The target is phosphopantetheine adenylyltransferase from Actinomycetota.

Target sequence: MIEPVRAVCPGSFDPITRGHLDIIERAHTVFSEVIVAVGRNTSKNYLFEGDERLELVRESVADIDGVTVEPIDGLLSEFCKEHDASVIVKGVRFGSDFDYELQMGQLNRILSGIETVLLPAGREYGTISSSMLREVAANHGDISPFVTPAVNAAVRSKLGY

Starting binder: RLIPVLIVQPDPDSPDGSLYRVRVIVYEVDDDGARRVADKTGVFSVSEFVRLGVEAVVELTLR

Predicted structure:
Amino acid sequence: MIEPVRAVCPGSFDPITRGHLDIIERAHTVFSEVIVAVGRNTSKNYLFEGDERLELVRESVADIDGVTVEPIDGLLSEFCKEHDASVIVKGVRFGSDFDYELQMGQLNRILSGIETVLLPAGREYGTISSSMLREVAANHGDISPFVTPAVNAAVRSKLGY
Amino acid sequence: RLIPVLIVQPDPDSPDGSLYRVRVIVYEVDDDGARRVADKTGVFSVSEFVRLGVEAVVELTLR
């Protein structure tokens, strides 16, 4: 039985990877509705602009009923309140990530009562971050194993290869 | 397919505040849907969680 809960999967998704998709899909097998919250950041060196990231994420999850995509500009706790979401889903890859995720989860619970649920990242895609993937792509490395074909094409087009 | 999910909260019984309750819920997912097949709680410090890693924490909690 799927939990009748709206969950939020937050991230910058610059770009969305197969690791991100693994977490989103697994969250949706457990939770009936999933919102992918795509962060917008005006002060960072992102590969894709915020609207571009939104469209890539929407395309990547278009086949999944019950998964929607929304931009987020402020506090995750306020986003959850605005969308009537009661759970935040985060993937955990390494033990060192855990301390940060515990602190953030406690903060969000205090601010809004939103519970953070942790999913162990899959071994096949769990060790590759967007930032590592961007570094590989910036050196014209082959990222196709870690992203969808559409994302691969978008990254190549953006970087001129 | 089995999908473990972790909910981690401060342990109210921790004498120095260093311990966390780690609730592990396991969902079995097949063509018929998802259902809970385990719901157990272990107690760990952050240093234990970091040292053991998430997979070992799940295994120890489910024993």

All structures and binding effects here are computed rather than measured, so they may be mistaken.

Q: Is R35K an upgrade for the binder?

A: No, it is predicted to be more of a sidegrade. Arginine and lysine are both long and positive, and from this spot on the binder's third strand either one only grazes the target's M1. The starting design remains the current lead.

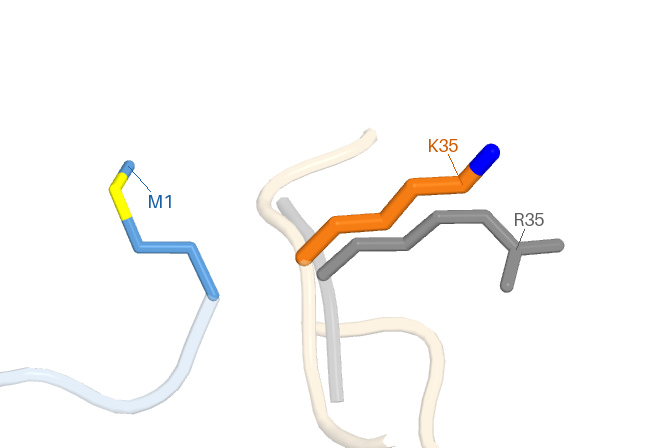
R35K beside target M1, with the old side chain in gray, the new one in orange and the target in blue. Only one of the repeated predictions is pictured each time, with dashes for its possible hydrogen bonds; the text counts only contacts that most of the models share.

Q: What are Y20F and E55Y together likely to do to binding?

A: Likely nothing. On the binder's second strand, position 20 rests against target L102 with or without its hydroxyl. On the second helix, E55Y trades a salt bridge to target R123 for packing against target P120 and R123, plus a hydrogen bond to the backbone of A121. Those changes may offset each other, and neither replacement is kept.

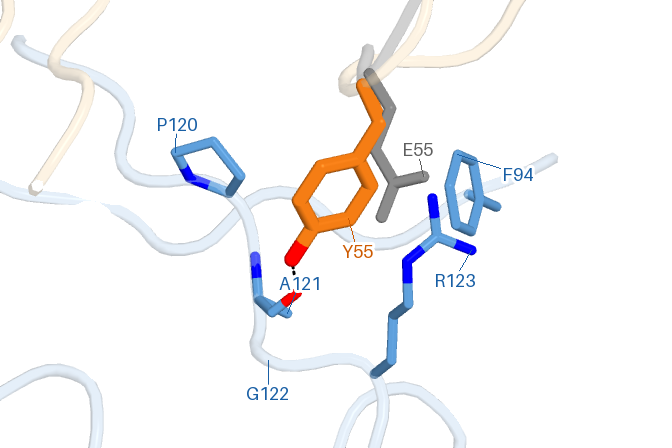
E55Y with target P120, A121 and R123.

Q: Does Q9R leave binding unchanged?

A: No, predicted binding goes up. The glutamine on the binder's first strand hydrogen-bonds to target E115, while arginine forms a salt bridge with it and also lies against target R109. Pairing opposite charges apparently outweighs having another positive charge close by. This variant becomes the current lead.

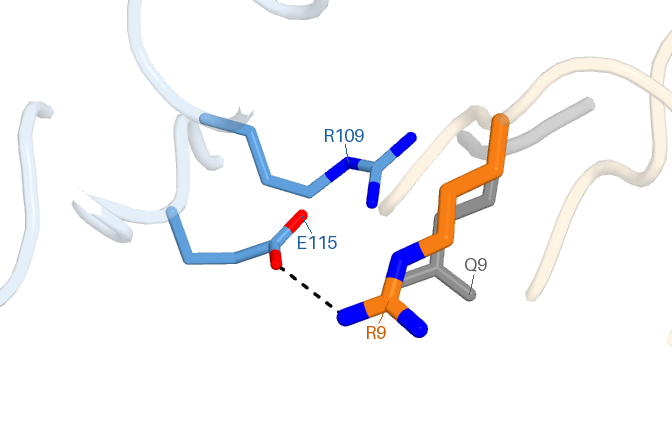
Q9R with target R109 and E115.

Q: Suppose someone swaps in V54P. Would that be an upgrade for binding?

A: No, the prediction is more of a wash. Valine on the second helix touches target P120, and proline also reaches target V92, R93, F94 and F98. The wider contact brings no clear gain, for reasons the structure doesn't reveal. The current lead is unchanged.

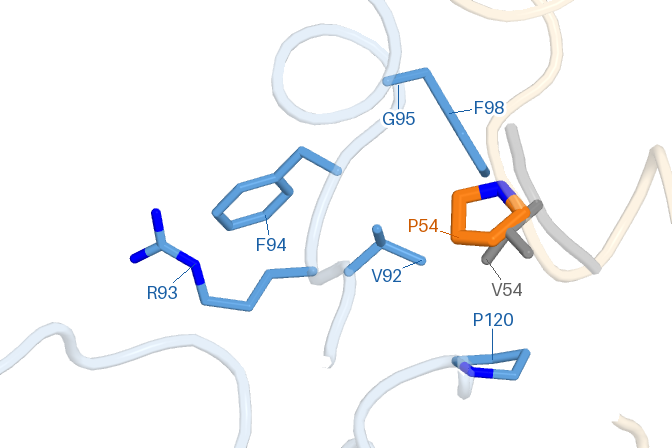
V54P among target V92, R93, F94, F98 and P120.

Q: Do P10S and V54M cost us anything in binding to the target?

A: Yes, some binding is predicted to be lost. On the first strand, P10S turns packing against target Q106 into a hydrogen bond, while V54M keeps target P120 and adds V92. Losing proline's rigidity or accommodating a longer side chain could be responsible, but this variant can't separate the two. Both are dropped.

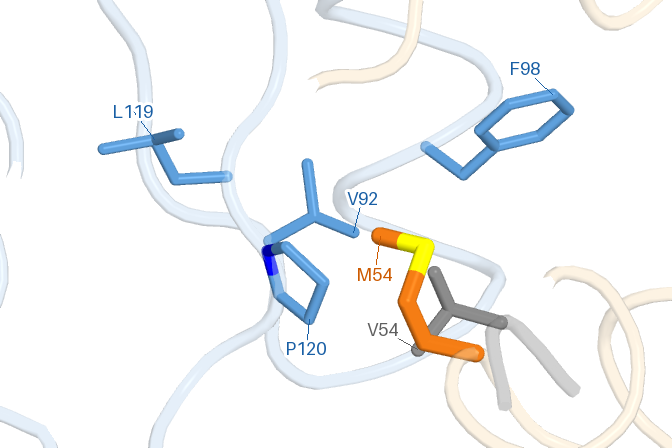
V54M near target V92 and P120.

Q: Will the target be bound less tightly after I3V and F49L?

A: No, more tightly, according to the prediction. On the first strand, the smaller valine retains isoleucine's contact with target V30. On the first helix, leucine keeps phenylalanine's contact with target F98 and adds F94. Binder V54 now meets F94 too, though binder V46 eases away from target D99. A better fit against the aromatic patch is plausible, but the credit belongs to the pair, and both join the current lead.

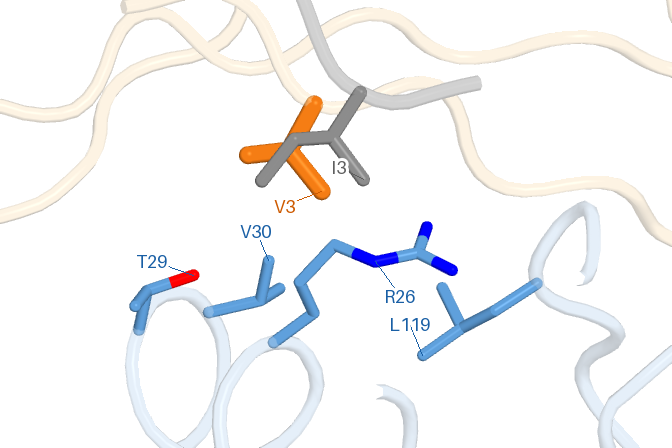
I3V with target R26, T29, V30 and L119.

Q: Is P4A with L6G an upgrade?

A: No, it is a steep predicted downgrade, and the variant can't be placed reliably on the target. In the current lead, both first-strand residues lean on target P120, and L6 shares a backbone hydrogen bond with target L118. Alanine and glycine offer less nonpolar surface and more flexibility, which may undo that strand pairing. Neither is kept.

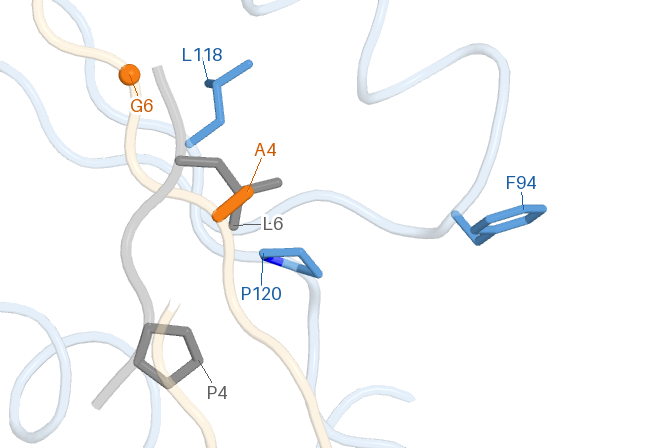
P4A and L6G with target F94, L118 and P120.

Q: What are L6E and E55Q likely to do to binding?

A: Likely diminish it, and by a lot. No trustworthy bound structure emerges, so only the old contacts offer clues. L6E puts a charge where leucine meets the nonpolar ring of target P120, and E55Q removes the charge that pairs with target R123. Burying a glutamate is a reasonable suspect, though it isn't tested alone. The current lead stands.

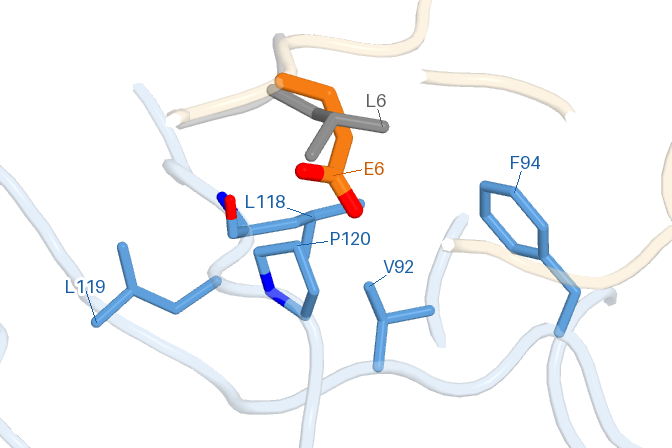
L6E, laid onto the earlier design's pose, near target F94, L118 and P120.

Q: Does R9V leave binding unchanged?

A: No, computed binding goes down. Valine generally suits a strand, but here it makes no lasting contact with the target, giving up both the salt bridge to E115 and the contact with R109. That supports the idea that this position benefits from reach and positive charge. Binder R9 stays.

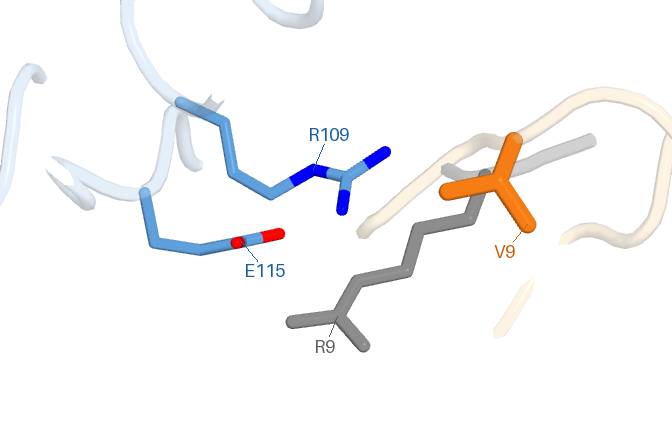
R9V with target R109 and E115.

Q: Suppose someone swaps in V5A, V46R, V54P and E55L. Would that be an upgrade?

A: Yes, an upgrade in predicted binding. On the first helix, V46R turns a glancing contact into a salt bridge with target D99 and packing against F98. V54P adds target V92 and R93 to its contacts with F94 and P120. E55L leaves target R123 for P120, and V5A, on the first strand, largely withdraws from target V117 and L119.

The new salt bridge is a tempting explanation, especially as V54P alone is neutral in an earlier background, but no single replacement can claim the gain. All four enter the current lead.

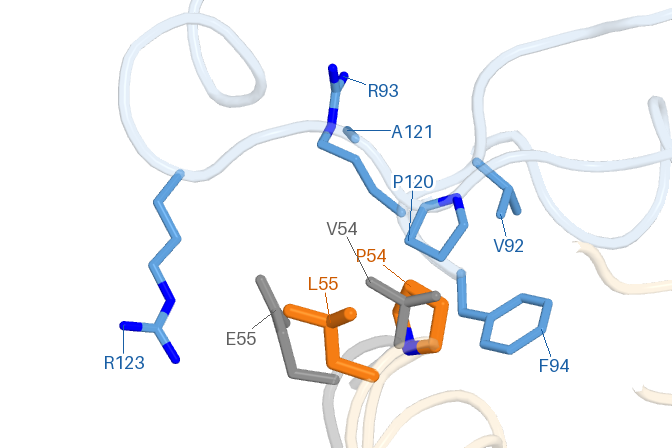
V54P and E55L with target V92, R93, F94, P120 and R123.

Q: Do R1D and I7F cost us anything in binding?

A: Yes, modelled binding is weaker. Binder R1 lies against target R26, so reversing its charge looks attractive, yet aspartate finds no stable partner. Further along the first strand, phenylalanine meets target V117 just as isoleucine does. The cost could come from the lost arginine contact or the bulkier ring, and both replacements are discarded.

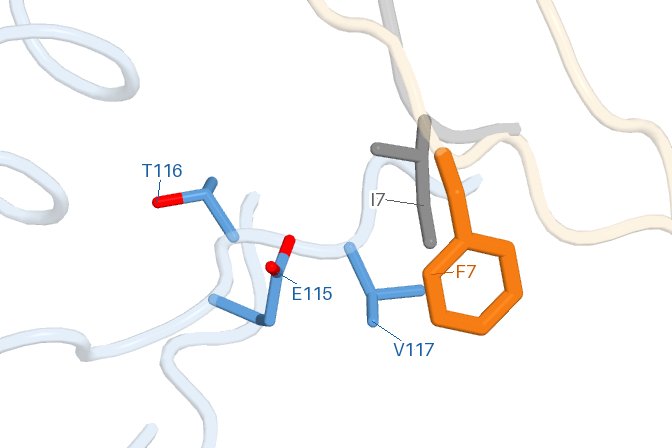
I7F beside target E115, T116 and V117.

Q: Will the target be bound less tightly after V29N and V50W?

A: Yes, it is predicted to be bound far less tightly, with no dependable arrangement of the complex. On the second strand, V29N puts a polar amide where valine sits against target T29. On the first helix, V50W puts a large ring system where valine just brushes target F94. Lost packing or crowding could explain the result, and neither replacement carries forward.

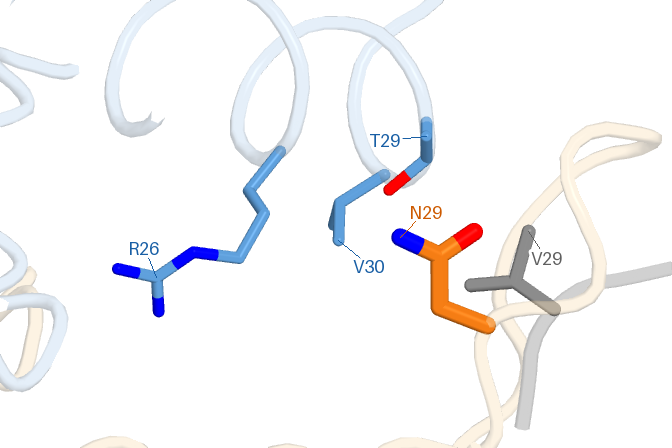
V29N, laid onto the earlier design's pose, near target R26, T29 and V30.

Q: Is the combination of R36L, L49I, V50D and L55E an upgrade?

A: No, a large downgrade is predicted. R36L removes the third strand's salt bridge to target E3. L49I keeps target F98 but loses F94, and V50D leaves a charge skimming target G95, S96 and F98 without a partner. L55E restores the salt bridge to target R123, which evidently can't compensate. The current lead keeps none of them.

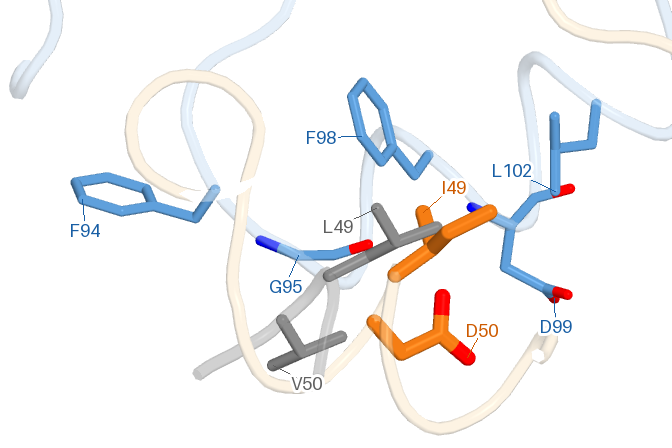
L49I and V50D near target F94, G95 and F98.

Q: What's L49W likely to do to binding?

A: Likely diminish it. Leucine touches both F94 and F98 on the target, whereas tryptophan engages only F98, as phenylalanine and isoleucine do in other variants. A new backbone hydrogen bond from binder V8 to target R109 doesn't make up the difference. Shape seems to matter more than sheer hydrophobic bulk, and L49 stays.

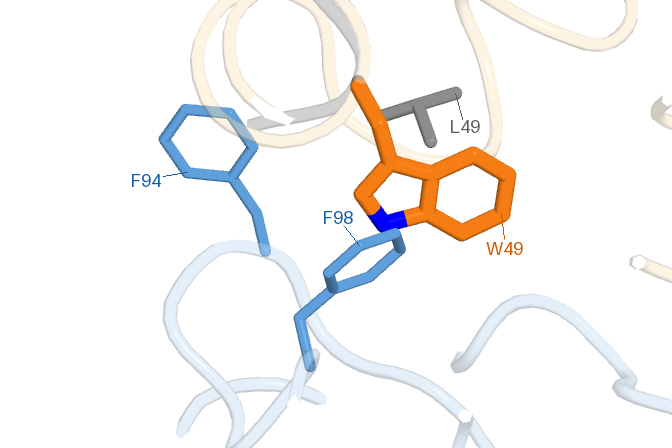
L49W with target F94 and F98.

Q: Does P54M leave binding unchanged?

A: No, predicted binding falls sharply, and the binder's placement becomes uncertain. Proline nestles among target V92, R93, F94 and P120. Valine and proline perform alike when compared directly, while both variants with methionine here lose ground, suggesting that this site prefers a compact side chain. Binder P54 is retained.

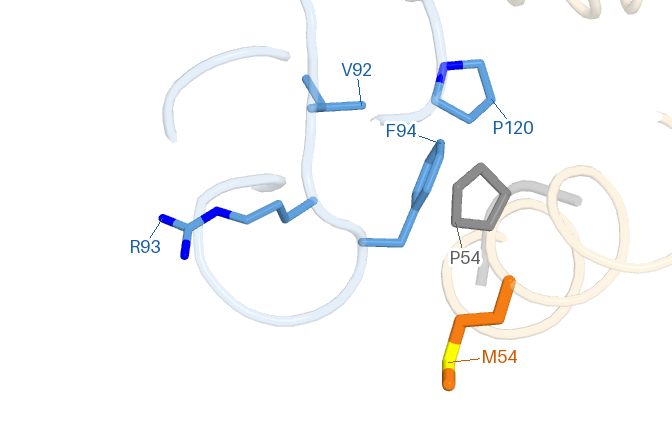
P54M with target V92, R93, F94 and P120.

Q: Suppose someone swaps in R36D and R46A. Would that be an upgrade?

A: No, it is expected to be a major downgrade. Neither new residue holds a contact with the target, so the salt bridges to E3 and D99 disappear along with the packing against M1 and F98. Binder R9 also slips off target R109. The aspartate may additionally repel target E3, though each replacement's share of the loss is unknown. Both arginines stay.

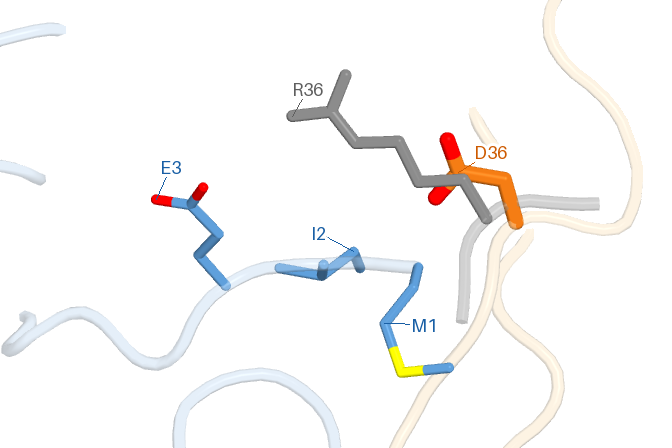
R36D near target M1, I2 and E3.

The best design overall carries I3V, V5A, Q9R, V46R, F49L, V54P and E55L. It is predicted to bind far better than the start, with a confidently modelled interface.

Final binder: RLVPALIVRPDPDSPDGSLYRVRVIVYEVDDDGARRVADKTGVFSRSELVRLGPLAVVELTLR

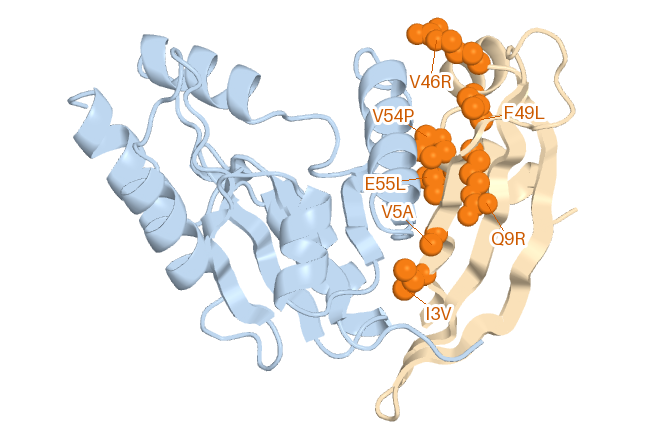
The final complex, with the target in pale blue, the binder in pale orange and the side chains that differ from the start as orange spheres.

For this target, the predictions favor a binder whose first strand pairs with the backbone of target L118, with leucine at binder position 6 and nonpolar neighbors at 3, 7 and 8. The target patch around F94, F98 and P120 appears to reward modest hydrophobic side chains: leucine at binder position 49 and a compact proline or valine at 54. Around that core, the favored design has arginines at 9, 36 and 46, meeting target E115, E3 and D99 respectively, although only position 9 is tested alone. Binder positions 20, 35 and 55 look more forgiving.

The predictions argue directly against valine at binder position 9, tryptophan at 49 and methionine at 54. On the less specific evidence of combined replacements, they also discourage glycine or a charge at 6, a bulky or acidic residue at 50, and removing the arginines that reach the target's acidic side chains.